The target is the EIIA 2 component of the phosphoenolpyruvate-dependent sugar phosphotransferase system from Bacillota.

Target sequence: MFERGDLYMSETAIESLFDPKIVYVSSGTTRQAVFKEVADDLVAKGYVKDNFLDNLNSREDAYPTGMDLSVVGSQYPNVAIPHTEANFVYKRRIVPVKLAHPVEFHNMINPTQTMTVRFLFMILNNDPEGQANVLAEIMEFLTHTPWDSLQHLFASDSPEEIFDFLSTNFDEK

Starting binder: MTKFEKQAKVAEKLQKKAKKAIKKIPKDLTILEEADYFLDMLENDEDQDEEIQEFLEGDEDDYDYFQKVIILILVLLQLRNQ

Folding the sequences together gives this model.
Amino acid sequence: MFERGDLYMSETAIESLFDPKIVYVSSGTTRQAVFKEVADDLVAKGYVKDNFLDNLNSREDAYPTGMDLSVVGSQYPNVAIPHTEANFVYKRRIVPVKLAHPVEFHNMINPTQTMTVRFLFMILNNDPEGQANVLAEIMEFLTHTPWDSLQHLFASDSPEEIFDFLSTNFDEK
Amino acid sequence: MTKFEKQAKVAEKLQKKAKKAIKKIPKDLTILEEADYFLDMLENDEDQDEEIQEFLEGDEDDYDYFQKVIILILVLLQLRNQ
């Protein structure tokens, strides 16, 4: 078995934000079910600490991450960007989660409102100074990727296709 | 007032501020640069609304600050793409 390339660079951090082992298609119908499914697997694979799920839930309760993407375009599904504090995480990754069913989240801007989301970008970040960069990269990707391409990401039920799309299109230089 | 209701009122005030500010933001910027420009405008307003000032200062949790940046991006996108 060959180790995936976890390379540490002295000057240039060439680290993939996506890992094909942590891309999910979930049939969960509630936020709590989806979070548990994904978090349990992340713990089993050594990406996060045992208490990650509890913090993920409590943080989403306190600071909802649902995003109304109709502001980008009327065809866009809503997404969420759940995350935790850095001390619960061992790696810097974006974990894509395709939702087979609509799942209720609260609106990040106005959390008295709810929405249904169809996709999560779960953020694993072990470097507090790098958090804004990950969020910015997600927003740049969502706003600058042509809808004709992006719709295939949201329509896919294949973790491999989701990984291939994101790894190809997210870090365009 | 609940935390969520307070956030909803701040969001309404941010949307009003963005309507005035968007005319002053250069159109050749990326969305992140636009949000950063808007953030600077909010932080440098000496007569800033107390609720906006509290939102900008946040708490000691860096994650709260980063979500506030995303909130600013979404508010600007709503105005620019409507």

The structures and effects on binding described here are a model's predictions, and none has been measured.

How does F66L affect predicted binding? It hardly does. On the binder's fourth helix, leucine lies against the target's Ala132 and Leu135 just as phenylalanine does, so the ring seems dispensable. The starting design remains the current lead.

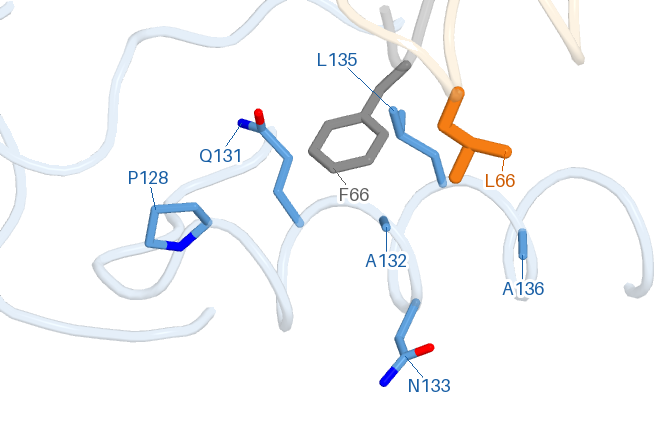
F66L near the target's Ala132 and Leu135, with the old side chain gray, the new one orange and target residues blue. In every panel, a dashed line is a polar contact in that particular model; the text follows the consensus of the predictions, so the two can differ.

Is the K3L variant expected to bind more strongly than the current lead? Yes, and it takes over. In the first helix, lysine hydrogen-bonds to the target's Ala62 backbone and Tyr63, whereas leucine rests against both residues. Nonpolar contact may suit this methyl group and aromatic ring better. Binder Val75 also gains contact with the target's Ile109.

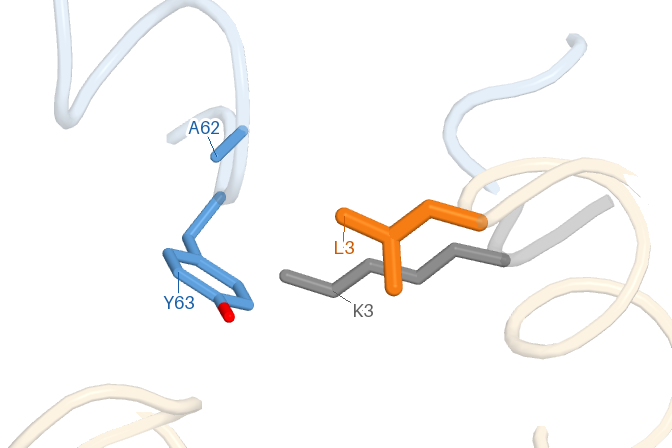
K3L beside the target's Ala62 and Tyr63.

Can I order L3K/D36N/G58A/D64S without risking binding? No, binding is predicted to drop, so the current lead stays. Restoring lysine undoes the previous step, and serine at loop position 64 gives up aspartate's salt bridge to the target's Arg59 and hydrogen bond to its His83. Both changes could contribute. Positions 36 and 58 make no lasting contact before or after.

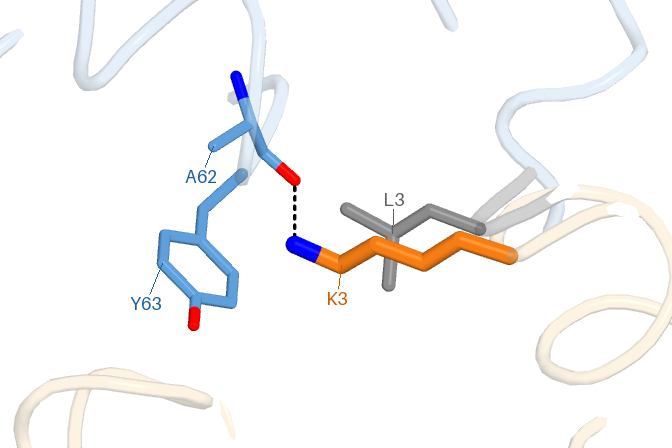
L3K beside the target's Ala62 and Tyr63.

Is the I70L variant predicted to be the better binder? No, it is comparable and is not kept. In the fourth helix, leucine retains isoleucine's contacts with the target's Ile81, Met108, Leu135 and Met139, missing only Met67. This greasy patch apparently accepts either shape.

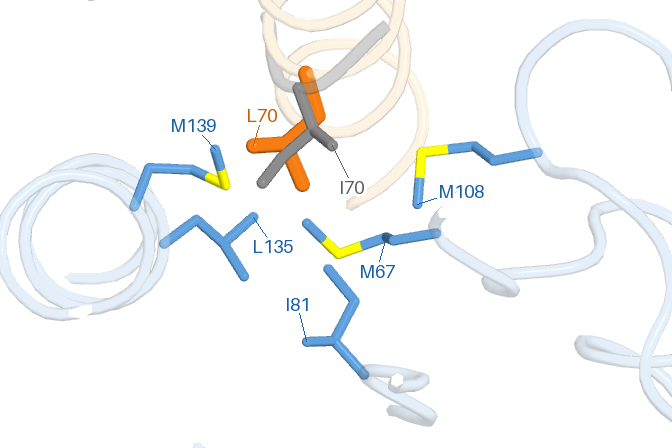
I70L among the target's Met67, Ile81, Met108, Leu135 and Met139.

With Q15L/D62E/F66Q/Q67D, does modelled binding tighten or loosen? It tightens, making this the current lead. Asp67 trades glutamine's hydrogen bonds to the target backbone for a salt bridge with the target's Arg59 and a hydrogen bond to its His83, a natural setting for a carboxylate. Gln66 still touches the target's Leu135 and adds hydrogen bonds to the backbone of Pro128 and Ala132, which phenylalanine's ring cannot make. Glu62 keeps a backbone bond to the target's Arg59, and Leu15 has no stable contact. The new polar pairings are a plausible explanation, though no edit is tested alone.

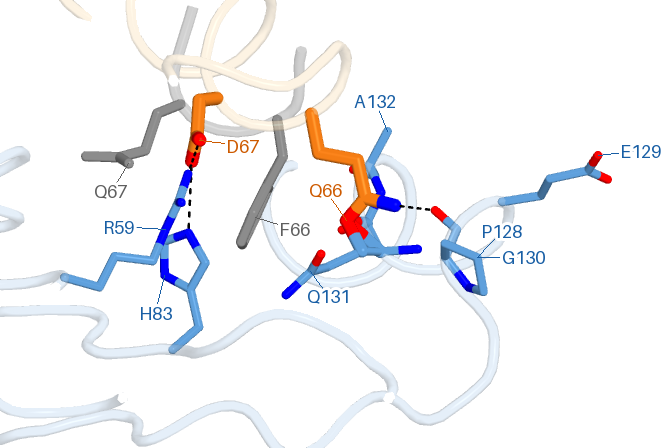
F66Q/Q67D with the target's Arg59, His83 and residues Pro128 to Ala132.

What does Q7N/A11K/L32K/I70L do to predicted binding? It weakens it sharply, and the edits are dropped. The shorter Asn7 loses glutamine's hydrogen bond to the target's Ala62 backbone. Lys11 still meets the target's Ile109, but places a charge beside that nonpolar residue. In the second helix, Lys32 keeps the target's Ala136 but loses its Glu140. Since I70L alone was neutral earlier, suspicion falls on the other edits.

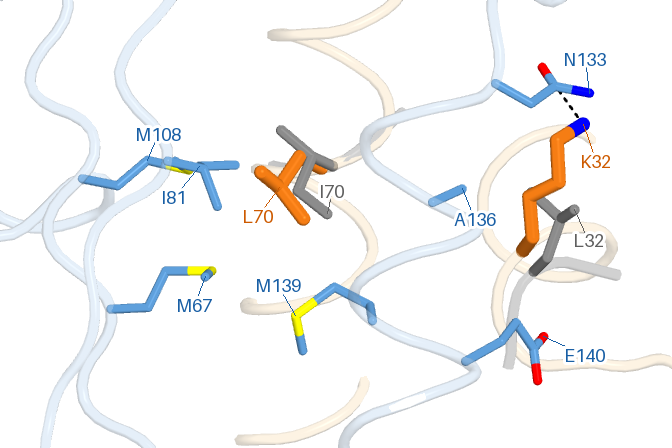
I70L/L32K with target residues including Met108, Ala136, Met139 and Glu140.

Does E5R/L32F/E62D/L77A give a stronger binder than the current lead? No, it is predicted to be much weaker and is discarded. Ala77 only grazes the target's Val71, which leucine covers. The bulkier Phe32 contacts the target's Ala132 and Ala136 instead of Ala136 and Glu140, and Asp62 lacks the backbone bond to its Arg59. Position 5 merely skims the target's Thr112 either way. Poorer nonpolar fit may be part of the cost.

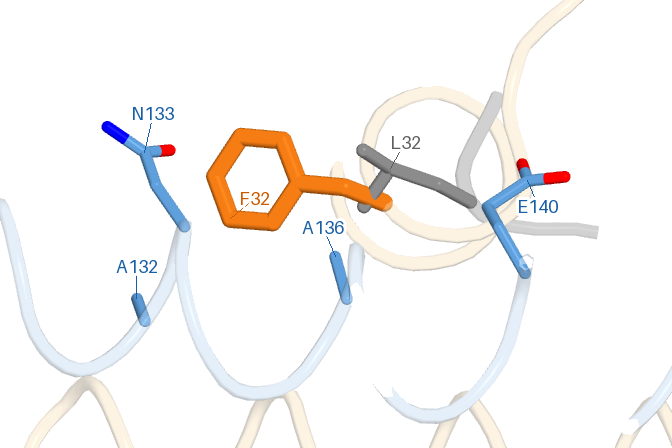
L32F near the target's Ala132, Asn133, Ala136 and Glu140.

Could I order E62Q/Y65F/I70N/L74F without losing binding? Yes, it is expected to hold steady, though the current lead stays. Asn70 gives up the target's Met108 and Met139 but hydrogen-bonds to its Asn133. Phe74 keeps the target's Met67 and Ile109 while exchanging Met108 for Asp68. Gln62 loosens its hold on the target's Arg59 and Tyr63, and position 65 stays out of contact. Gains may offset losses, including new contacts from binder Ile31 to the target's Ala136, Met139 and Glu140.

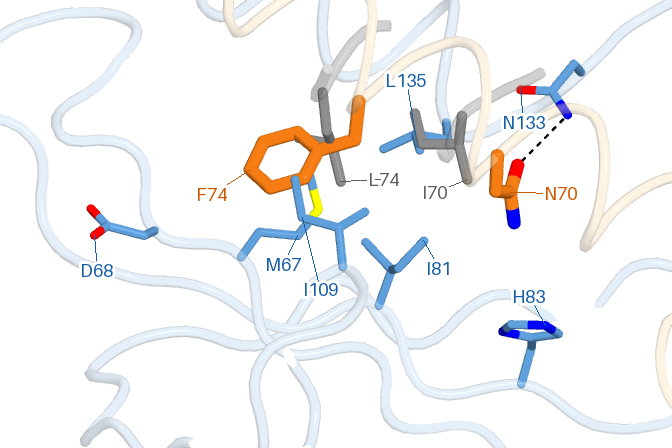
L74F/I70N with target residues including Met67, Asp68, Ile109 and Asn133.

Is the L77P variant predicted to bind better? No, far worse, and it is set aside. Proline still touches the target's Val71 and adds Val72, but the binder shifts position and loses hydrogen bonds to the target's Arg59 and Glu140. Proline lacks the backbone NH that a helix needs, so it probably distorts the fourth helix.

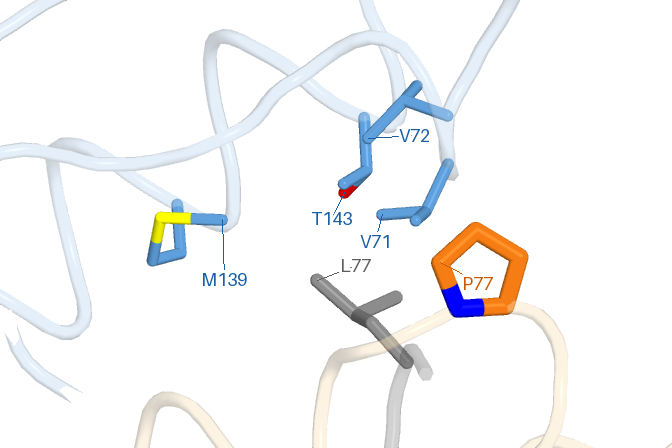
L77P near the target's Val71, Val72, Met139 and Thr143.

Does Y63D/Y65H/I71V/N81Y tighten or loosen binding? It loosens it greatly in the prediction, so nothing carries forward. In the binder's loop, Asp63 loses the contact its tyrosine makes with the target's own Tyr63. Trimming binder Ile71 to valine removes contact with the target's Met108 and Ile109. Tyr81 meets the target's Val72 and Thr143 instead of Val71, while position 65 remains unengaged. The binder also shifts, perhaps because nonpolar supports are lost.

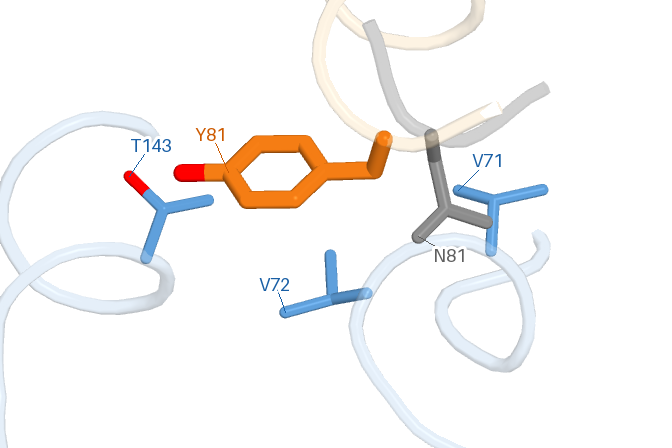
N81Y near the target's Val71, Val72 and Thr143, with the old binder laid onto the new pose.

How is computed binding affected by L32I? Hardly at all, and leucine stays. Isoleucine keeps the target's Ala136 and Glu140 and adds Glu137, while binder Thr30 loses its hydrogen bond to that same Glu140. A similarly sized aliphatic side chain seems to serve equally well.

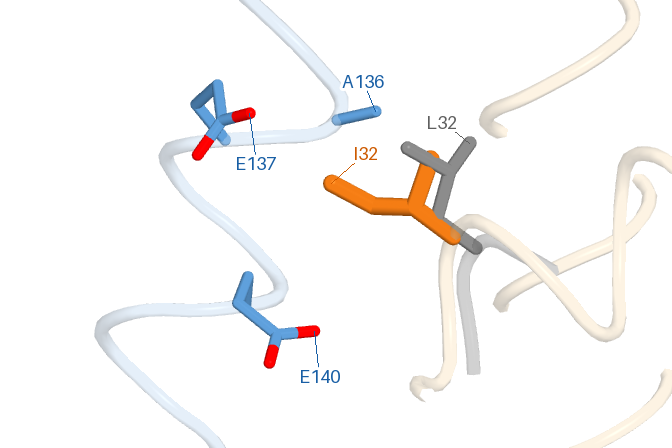
L32I beside the target's Ala136, Glu137 and Glu140.

Is the Q78R variant a stronger binder than the current lead? No, it is predicted to be equivalent and is not adopted. Late in the fourth helix, both side chains only brush the target's Val71 and Ile109, so the added charge has no evident partner.

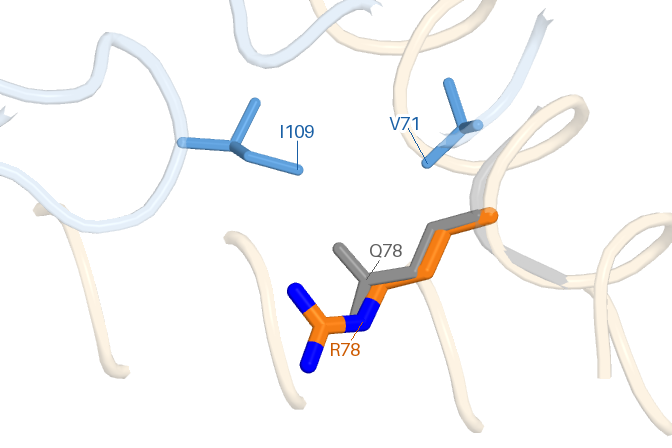
Q78R near the target's Val71 and Ile109.

Can I order I31L/G58S/D61G/Q78E without worrying about binding? Yes, the prediction improves, and this becomes the current lead. Where isoleucine makes only glancing contact, Leu31 settles against the target's Met139, Glu140 and Thr143, with a backbone hydrogen bond to Glu140. Gly61 removes a negative charge near the target's Glu85 and bonds to it through the backbone. Ser58 and Glu78 make little or no contact, so positions 31 and 61 are the likelier contributors.

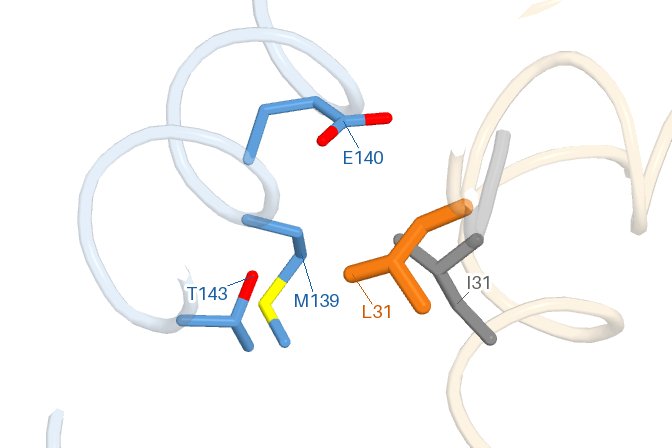
I31L beside the target's Met139, Glu140 and Thr143.

Is G61E/E62D/Q66F/D67Q predicted to make the better binder? No, a much poorer one, and it is rejected. Glu61 puts a like charge beside the target's Glu85, and Asp62 lacks the backbone bond to its Arg59. Phe66 forfeits glutamine's hydrogen bonds, which now reach the target's Asn125 and the backbone of Ala132 and Val134. Gln67 still hydrogen-bonds to the target's Arg59 but loses the salt bridge and the His83 contact. This supports the value of the polar network without singling out any member.

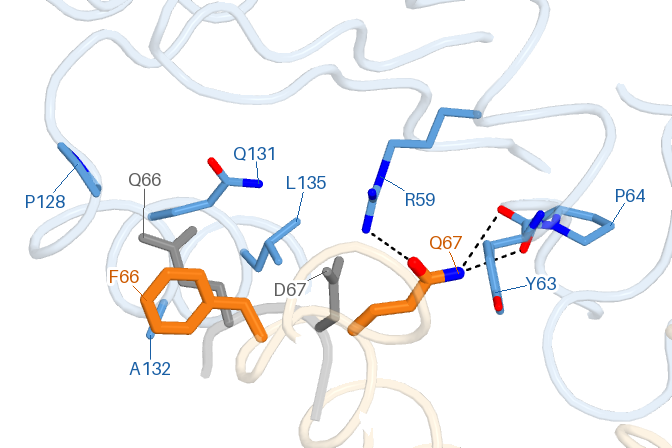
Q66F/D67Q with target residues including Arg59, Tyr63, Pro64, Gln131 and Leu135.

With E60W/Q66L/L74Q/V75L, is binding tightened or loosened? The model has it loosened considerably, and the current lead stands. Trp60 and Leu75 gain packing against the target's Tyr63 and Ile109, respectively. However, Leu66 cannot make glutamine's hydrogen bonds, and Gln74 leaves the target's Met67 and Met108 while bonding to its Asp68 backbone. The added nonpolar contact apparently cannot make up for the losses.

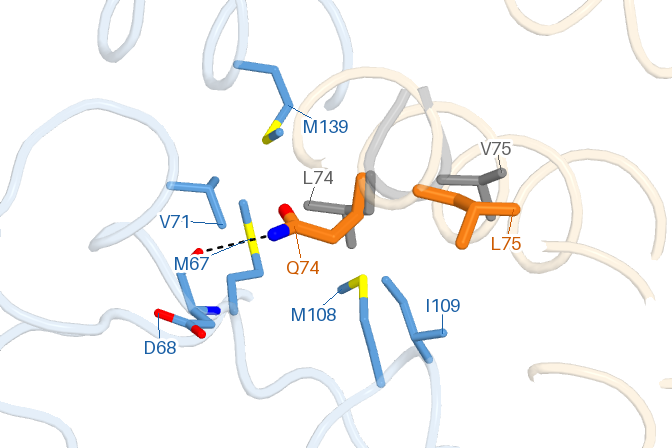
L74Q/V75L with target residues including Met67, Asp68, Met108 and Ile109.

How does I70L affect predicted binding in the current lead? Negligibly, so isoleucine stays. Either side chain nestles among the target's Met67, Met108, Leu135 and Met139, again suggesting that the exact branching matters little.

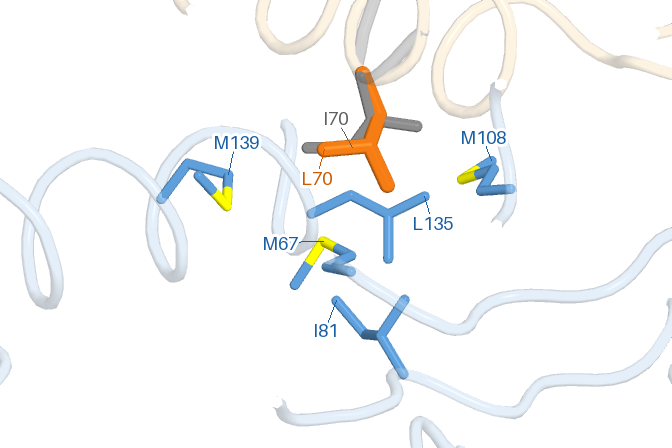
I70L among the target's Met67, Ile81, Met108, Leu135 and Met139.

Is the L3V/E5D/Q7K/I73P variant stronger than the current lead? No, it is predicted to be far weaker and is dropped. Val3 no longer reaches the target's Ala62, Lys7 loses the hydrogen bond to that residue's backbone, and Asp5 slips off the target's Thr112. Pro73 surrenders the target's Ala136 and most contact with Met139. The binder shifts, as it does with L77P, so helix disruption is a likely contributor.

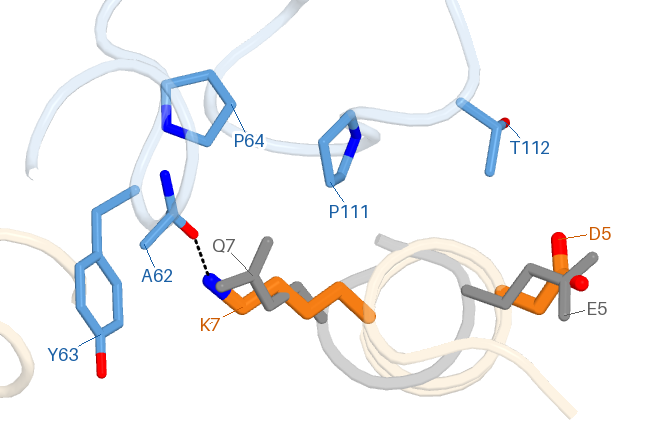
Q7K/E5D near the target's Ala62, Tyr63, Pro64, Pro111 and Thr112.

The best design overall carries K3L, Q15L/D62E/F66Q/Q67D and I31L/G58S/D61G/Q78E. It is predicted to bind far better than the start, with a confidently modelled interface.

Final binder: MTLFEKQAKVAEKLLKKAKKAIKKIPKDLTLLEEADYFLDMLENDEDQDEEIQEFLESDEGEYDYQDKVIILILVLLELRNQ

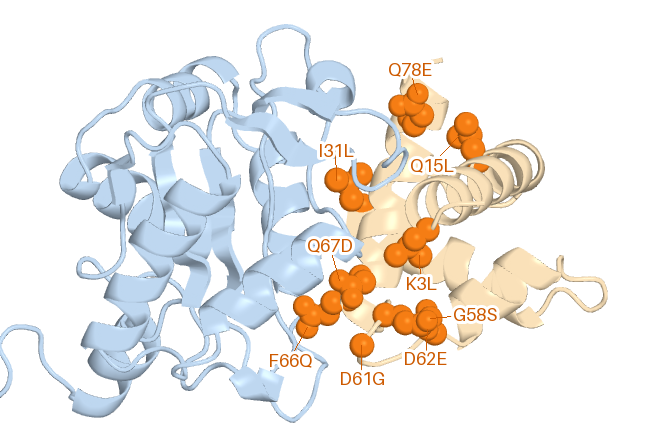
The final complex, with the target pale blue, the binder pale orange and side chains that differ from the start as orange spheres.

For this target, the predictions favor an intact fourth helix whose nonpolar residues, Ile70, Ile71, Ile73, Leu74 and Leu77, cover the target's Met67, Val71, Met108, Ile109, Leu135 and Met139. Position 70 is forgiving, accepting leucine and, alongside other edits, asparagine. On the flanks, they favor Leu3 and Gln7 at the target's Ala62, Phe4 at its Pro64 and Pro111, binder Tyr63 against target Tyr63, and Leu31 with leucine or isoleucine at 32 along the target's Ala136 to Thr143.

The favored polar residues are an acid at 67 for the target's Arg59 and His83, glutamine at 66 for its Asn125 and nearby backbone, and glycine at 61 beside its Glu85, although each arrives with other edits. Proline in the fourth helix is the clearest thing to avoid. The grouped steps also caution against an acid at 61, a return to nonpolar residues at 66, and smaller side chains at 71 or 77.